# A helical minibinder against the BRCT domain of a DNA ligase

An arginine at the start of a helix, with loops and a short strand nearby, marks this site on the BRCT domain of DNA ligase from Thermoanaerobacter sp. Variants of an 85-residue minibinder directed at the site were ranked in turn, each against the best design so far, called the reference. All structures and effects on binding were predicted by computation, and none was measured.

Target sequence: KVSNIFEGKTFVLTGALESYTREEATRMIEERGGKVTNSVSKKTDYVLVGKDPGSKLKKAQELGIKIIDEKQFEEMLKGENI

Starting binder: GKKPTKKEKKAFDAEIDKLENAVDDAIEELAKKNPKEAAEAQAKSEEMFEKKNELYKIGTVDAAKAVIKLARGILEYVQKENALQ

Co-folded model of the target and the binder:
């Protein structure tokens, strides 16, 4: 376990990330105490959006779920050292 | 089994994402007509997600193809249920 910055946080991934496969992004999230699920719900904390996202982005917008892109995800990772 | 390249992994990811979105859309449509069947379809979709995690650990081309095949099967199932309503 690398850190706990995502402890208790649930992510949904959609679209294609530039720097990471889904496996890599999922591992990075889980290593930091987070979870990745396949469906957006009111319990979802973040939707990590890559290129050409589908209906999961629309669902996140409808439910008011926090949407982050790859740059924002990387900024969150940098913050674990502060 | 044969290990995919990073480019192949991203292509598999994209296909799986499209299928998952289609399943989610079909389940949402079904829920408007038959919530009980939509709940069962949702459970099948969650089971597929668990199998996907197992197959990620294997990490082979055949494992990725198995996930795609499973996702297509769920989509067909939900589409059939929608047609029956």
């Amino acid at each position: 376990k690398v850190s706990n910055i995502f402890e208790g946080k649930t992510f949904v991934l959609t679209g294609a990330l530039e720097s990471y496969t889904r496996e890599e992004a999922t591992r990075m999230i889980e290593e930091r105490g987070g979870k990745v699920t396949n469906s957006v719900s009111k319990k979802t904390d973040y939707v990590l959006v890559g290129k050409d996202p589908g209906s999961k982005l629309k669902k996140a917008q409808e439910l008011g779920i926090k949407i982050i892109d790859e740059k924002q995800f990387e900024e969150m990772l940098k913050g674990e050292n502060i | 089994g044969k290990k995919p390249t990073k480019k192949e992994k991203k292509a598999f990811d994209a296909e799986i994402d499209k299928l998952e979105n289609a399943v989610d859309d079909a389940i949402e449509e079904l829920a408007k007509k038959n919530p009980k069947e939509a709940a069962e379809a949702q459970a099948k979709s969650e089971e597929m997600f668990e199998k996907k995690n197992e197959l990620y650990k294997i990490g082979t081309v055949d494992a990725a193809k198995a996930v795609i095949k499973l996702a297509r099967g769920i989509l067909e199932y939900v589409q059939k249920e929608n047609a029956l309503q």

## Helix 1 opposite target Gly54 and Ser55

The binder mutation Asn21→Ala was predicted to destabilize the complex. In helix 1, the asparagine had rested against target Gly54 and made a backbone hydrogen bond to Ser55. The variant could not be placed reliably on the target, so its contacts offered no explanation.

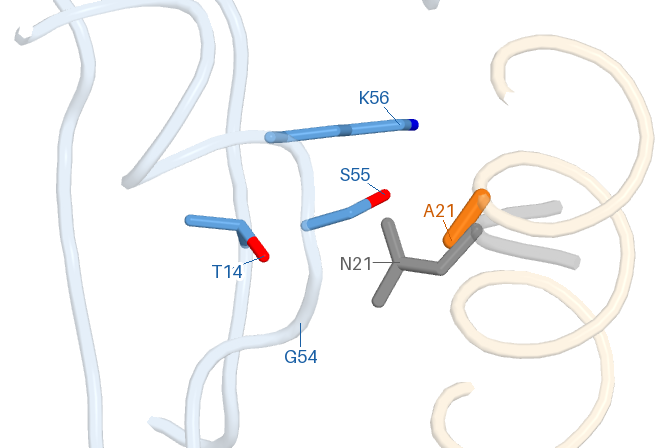
Asn21→Ala near target Thr14, Gly54, Ser55 and Lys56, with the old side chain gray, the new one orange and target residues blue. Only one of the repeated predictions is pictured each time, with dashes for its possible hydrogen bonds; the discussion ignores those that don't recur across predictions.

Asn21→Lys, paired with Glu54→Ala in helix 2, underperformed in silico. Binder Glu54 had made no lasting target contact, and again no dependable binding mode emerged. Loss of Asn21 was a plausible common cause, although this pair did not isolate it.

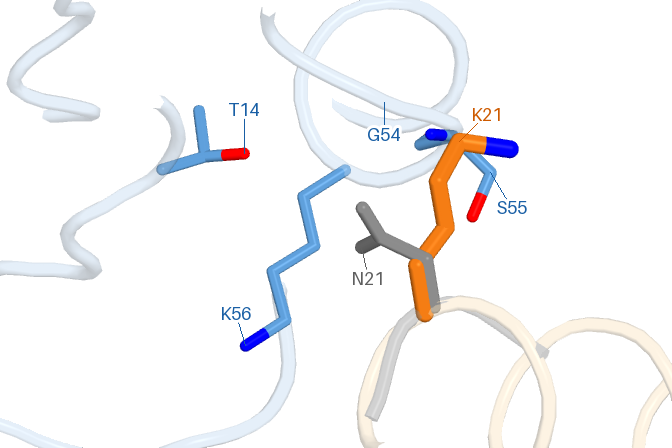
Asn21→Lys, laid onto the earlier design's pose, near target Thr14, Gly54, Ser55 and Lys56.

## Helix 2 along the target loop from Val36 to Ser39

With Glu46→Asp, predicted affinity increased. The glutamate had only grazed target Asn38, whereas the aspartate hydrogen-bonded to Asn38 and Ser39. Shortening the side chain probably set the carboxylate at a better distance from these polar groups. Although binder Asp17 stopped packing against target Arg22 and binder Asn21 lost its bond to target Ser55, this variant became the reference.

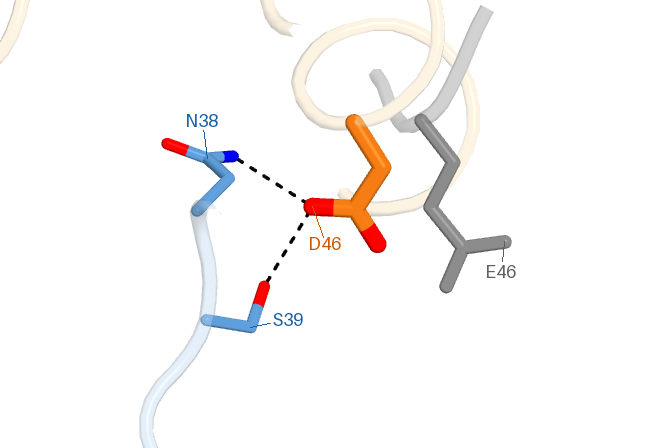
Glu46→Asp beside target Asn38 and Ser39.

The Phe49→Asp variant was expected to be a weaker binder. The ring had lain across target Val36, Thr37 and Asn38, while the aspartate touched and hydrogen-bonded to Asn38 alone, and binder Asp46 lost its own bond to that residue. New polar contacts, here and along helix 1, apparently could not replace the broad aromatic surface.

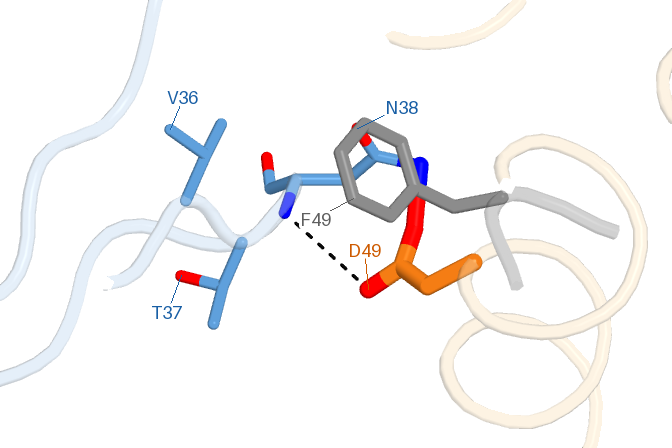
Phe49→Asp against target Val36, Thr37 and Asn38.

## The charged flanks around target Lys56 and Glu23

Asp24→Thr in helix 1 left predicted affinity about the same. The aspartate had brushed target Ser55 and Lys56, and the threonine settled against Ser55. Binder Asp17 gained contacts with target Thr14 and Arg22, while binder Asp46 lost its bond to target Asn38. These changes may have cancelled, and Asp24 was retained.

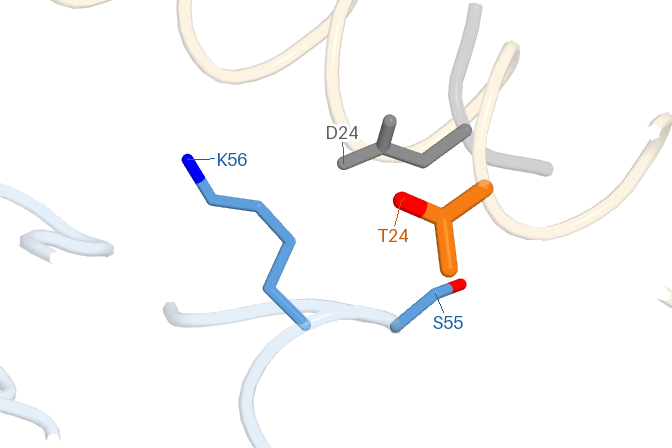
Asp24→Thr next to target Ser55 and Lys56.

Together, Glu20→Asp and Tyr56→Leu were predicted to stabilize the complex. In helix 1, Glu20 had by then only skimmed target Arg22 and Lys56, and Asp20 had no consistent partner. In helix 2, Tyr56 had leaned on target Arg22, whereas Leu56 lay against Glu23.

Salt bridges formed from binder Asp24 to target Lys56 and from binder Lys57 to target Glu30, while that from binder Lys9 to target Glu23 disappeared. Binder Lys52 also no longer sat near the like charge of target Arg22. Better charge pairing may explain the gain, but neither mutation could be credited alone. Both entered the reference.

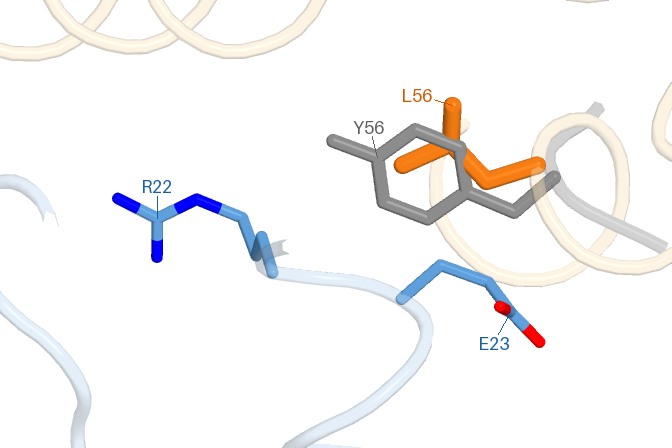
Tyr56→Leu beside target Arg22 and Glu23.

Combining Asp24→Gln with the reversal Leu56→Tyr decreased predicted affinity sharply. The neutral glutamine gave up the salt bridge to target Lys56 and lay against Ser39, while the tyrosine touched target Arg22 and Glu23. The reference's salt bridge from binder Glu28 to target Lys58 was lost, as was the bond from binder Asp46 to target Asn38. Either mutation could have contributed.

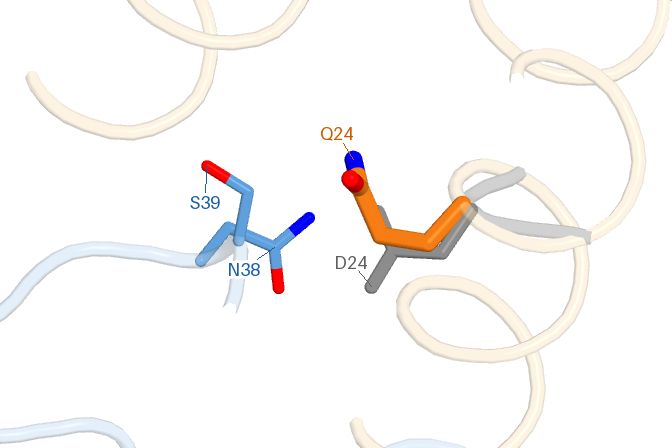
Asp24→Gln near target Asn38 and Ser39, with the old binder laid onto the new pose.

## The ends of helix 1

Ala31→Lys was neither superior nor inferior by the score. The alanine had no regular contact with the target. The lysine brought a positive charge close to target Lys59, and binder Glu28 lost its bridge to target Lys58. Charges at this edge seemed to matter little, perhaps because water screened them, and Ala31 stayed.

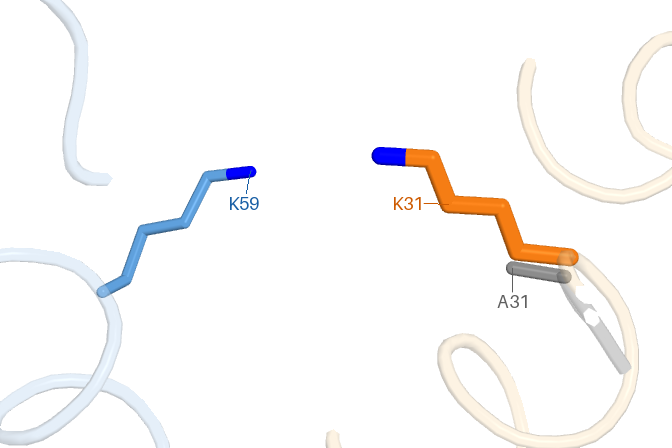
Ala31→Lys near target Lys59.

Toward the other end of the helix, Lys9→Tyr with Asp13→Glu was inferior by the score. The tyrosine packed against target Thr21, which the lysine had scarcely reached. Glu13, like Asp13, touched target Thr21 and hydrogen-bonded to the backbone of Arg22. The bridge from binder Glu28 was again absent, but that loss had been tolerated before, so the contacts did not clearly explain the decline.

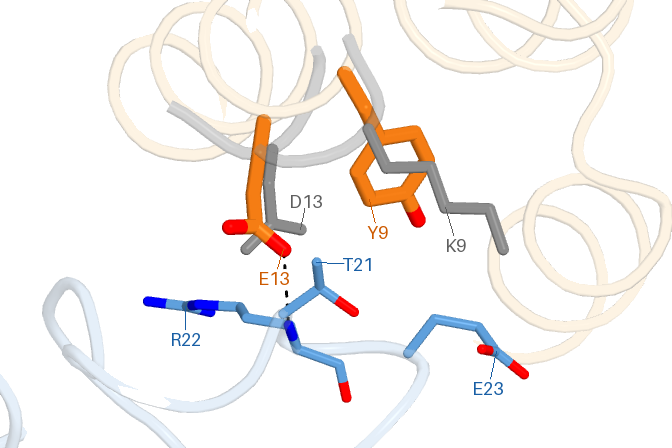
Asp13→Glu and Lys9→Tyr around target Thr21, Arg22 and Glu23.

On its own, Lys9→Leu made no appreciable difference in silico and was not adopted. Leucine, like lysine, made only glancing contact with target Thr21, which suggested that a positive charge was dispensable here.

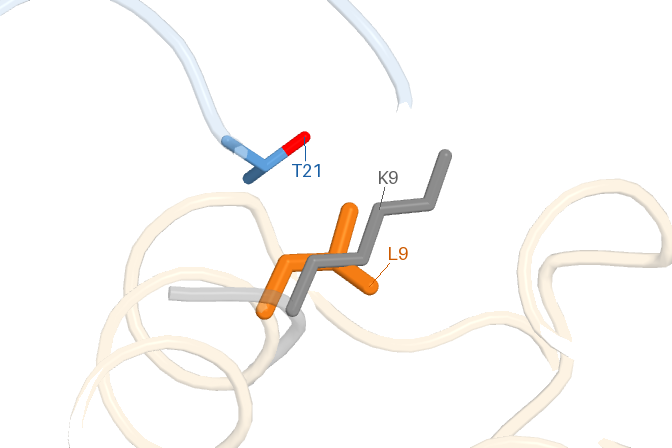
Lys9→Leu beside target Thr21.

## Packing surfaces of both binder helices

Phe49→His was predicted to destabilize the complex severely. Histidine kept the packing against target Thr37 and Asn38, but met Val36 through a hydrogen bond to its backbone instead. Binder Asn53 gained a bond to target Glu30, and binder Asp46 lost its bond to target Asn38. The smaller, more polar ring probably covered the loop less well.

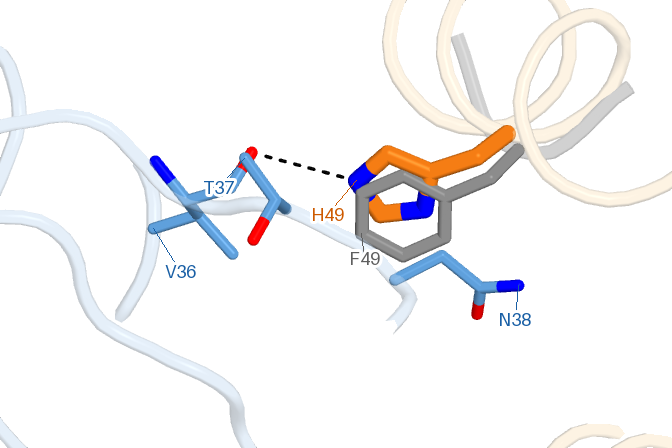
Phe49→His against target Val36, Thr37 and Asn38.

Predicted affinity held steady with Leu56→Met. Methionine rested on target Glu23 as leucine had, suggesting that either aliphatic chain could fit against the methylene groups of the glutamate. The reference kept leucine.

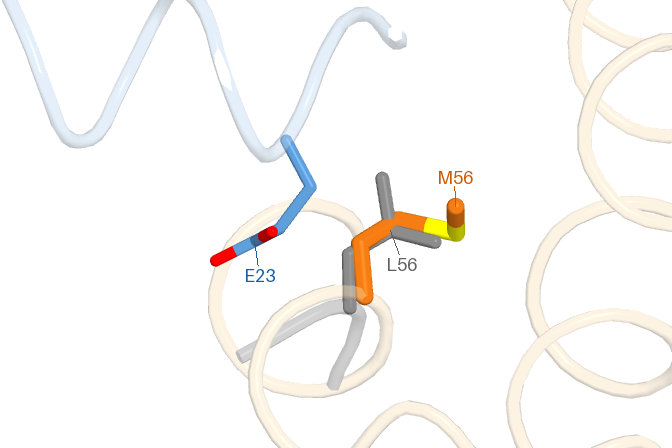
Leu56→Met beside target Glu23.

Asp24→Leu gave what was expected to be a weaker binder. Leucine still packed against target Lys56 and also reached Ser39, but it could not form the salt bridge, and binder Glu28 lost its bridge too. The charge at position 24 appeared useful once it paired with target Lys56. Threonine had been tolerated in an earlier reference that lacked this pairing.

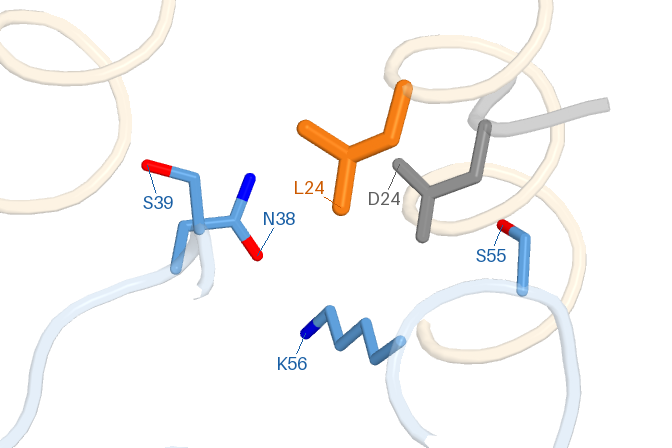
Asp24→Leu among target Asn38, Ser39, Ser55 and Lys56.

The Phe49→Gln variant underperformed by a wide margin in silico. Glutamine touched target Thr37 and Asn38 but no longer Val36, and the binder shifted on the target. Binder Asp24 and Glu28 lost their salt bridges, and Asp46 its bond to target Asn38, although binder Asp20 now paired with target Lys56. The phenyl ring may thus have helped to hold the whole interface in register.

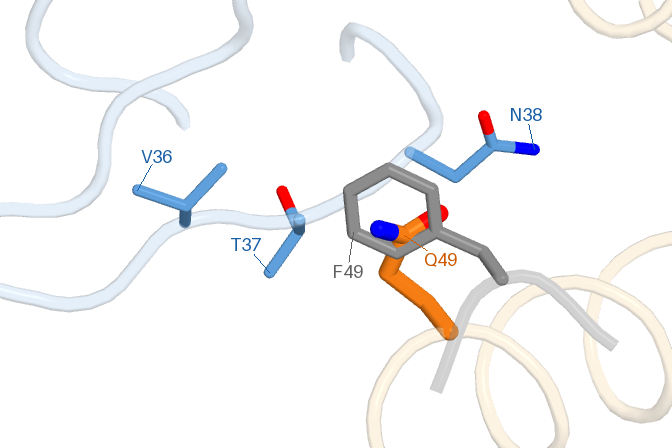
Phe49→Gln against target Val36, Thr37 and Asn38.

Phe49→Tyr was level with the reference by the score, and phenylalanine was retained. Alone among the replacements at this position, tyrosine preserved the packing across target Val36, Thr37 and Asn38. This pointed to a preference for a six-membered aromatic ring, whose flat face can cover an extended stretch of loop.

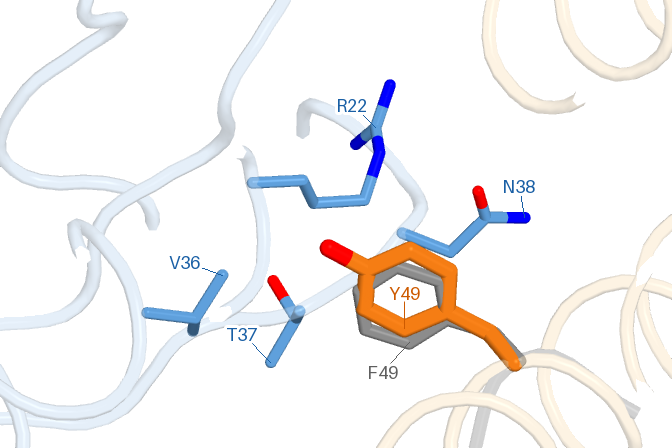
Phe49→Tyr with target Arg22, Val36, Thr37 and Asn38.

When Asp13→Gln was combined with Leu56→Tyr, predicted affinity decreased. Glutamine kept the contacts of the aspartate and added packing against target Arg22, while tyrosine took leucine's place on target Glu23. Binder Asp20 gained a salt bridge to target Arg22, and binder Lys57 lost its bridge to target Glu30. The cost could not be assigned to either mutation.

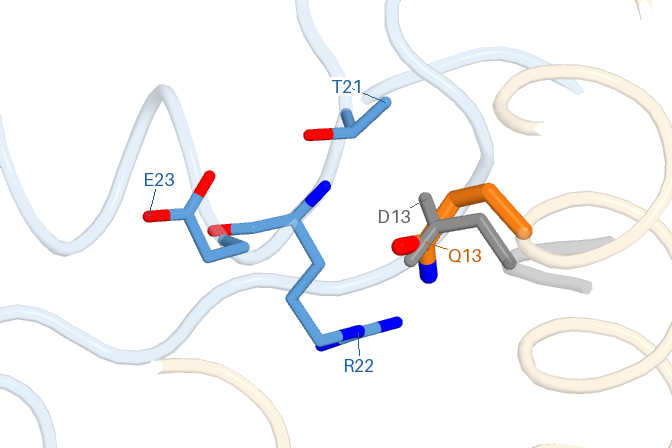
Asp13→Gln near target Thr21, Arg22 and Glu23.

The single mutation Leu56→Phe was inferior by the score. Both side chains lay against target Glu23, so the contacts gave no reason. Taken with the methionine and tyrosine variants, the result suggested that a bulky, rigid ring suited this position less than an aliphatic chain did.

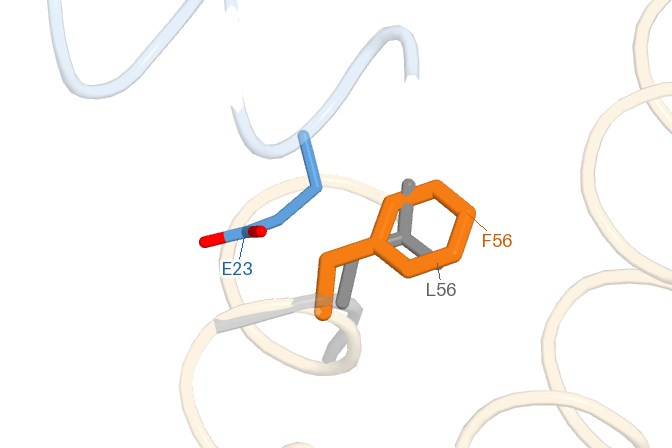
Leu56→Phe beside target Glu23.

Asp17→Ile, in the middle of helix 1, was predicted to stabilize the complex greatly. The aspartate had touched target Gly15 and formed a salt bridge with Arg22. Isoleucine packed against target Gly15, Ala16 and Arg22, while binder Asp20 gained salt bridges to target Arg22 and Lys56. The branched hydrocarbon probably buried nonpolar surface on the loop and the arginine's stem, leaving the acid one helical turn away to satisfy the charge. The mutation was carried forward.

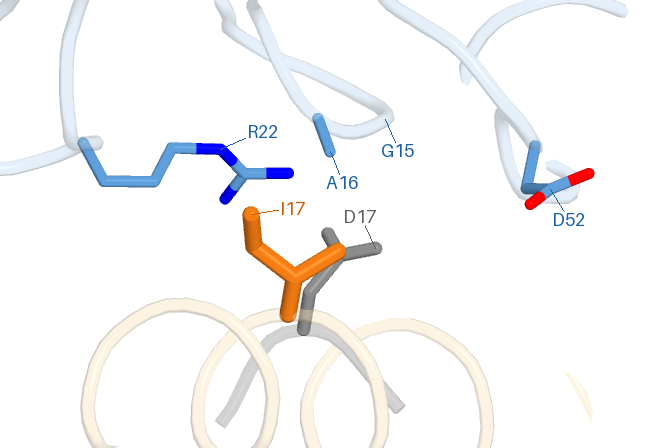
Asp17→Ile among target Gly15, Ala16, Arg22 and Asp52.

## The interface as a whole

The best design overall carried Asp17→Ile, Glu20→Asp, Glu46→Asp and Tyr56→Leu, and was expected to be a much stronger binder than the starting design.

Final binder: GKKPTKKEKKAFDAEIIKLDNAVDDAIEELAKKNPKEAAEAQAKSDEMFEKKNELLKIGTVDAAKAVIKLARGILEYVQKENALQ

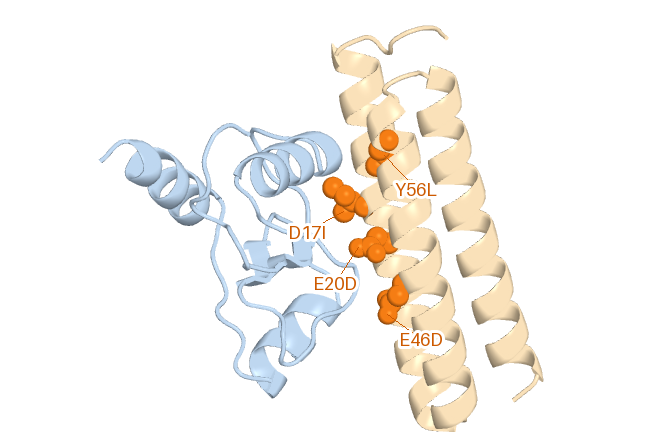
The final complex, with the target pale blue, the binder pale orange and the side chains that differ from the start as orange spheres.

The predictions favored nonpolar packing at the center of the interface: isoleucine at binder position 17 against target Gly15, Ala16 and Arg22, and phenylalanine or tyrosine at binder position 49 across target Val36 to Asn38. Leucine or methionine suited binder position 56, beside target Glu23.

Around these, the favored design placed short acidic side chains. Binder Asp46 bonded to target Asn38 and Ser39, binder Asp20 and Asp24 met the charges of target Arg22 and Lys56, and binder Asp13 bonded to the backbone of target Arg22. Positions 13 and 20 were changed only alongside others, so their preferences were less certain. Binder Asn21, finally hydrogen-bonded to the backbone of target Asp52, appeared worth keeping, whereas binder positions 9 and 31 each tolerated a substitution.

The predictions disfavored aspartate, histidine or glutamine at binder position 49, an aromatic ring at 56, and removal of the charge at 24 once it was paired. At positions 17 and 49, they preferred close nonpolar packing even over side chains that offered a salt bridge or a hydrogen bond.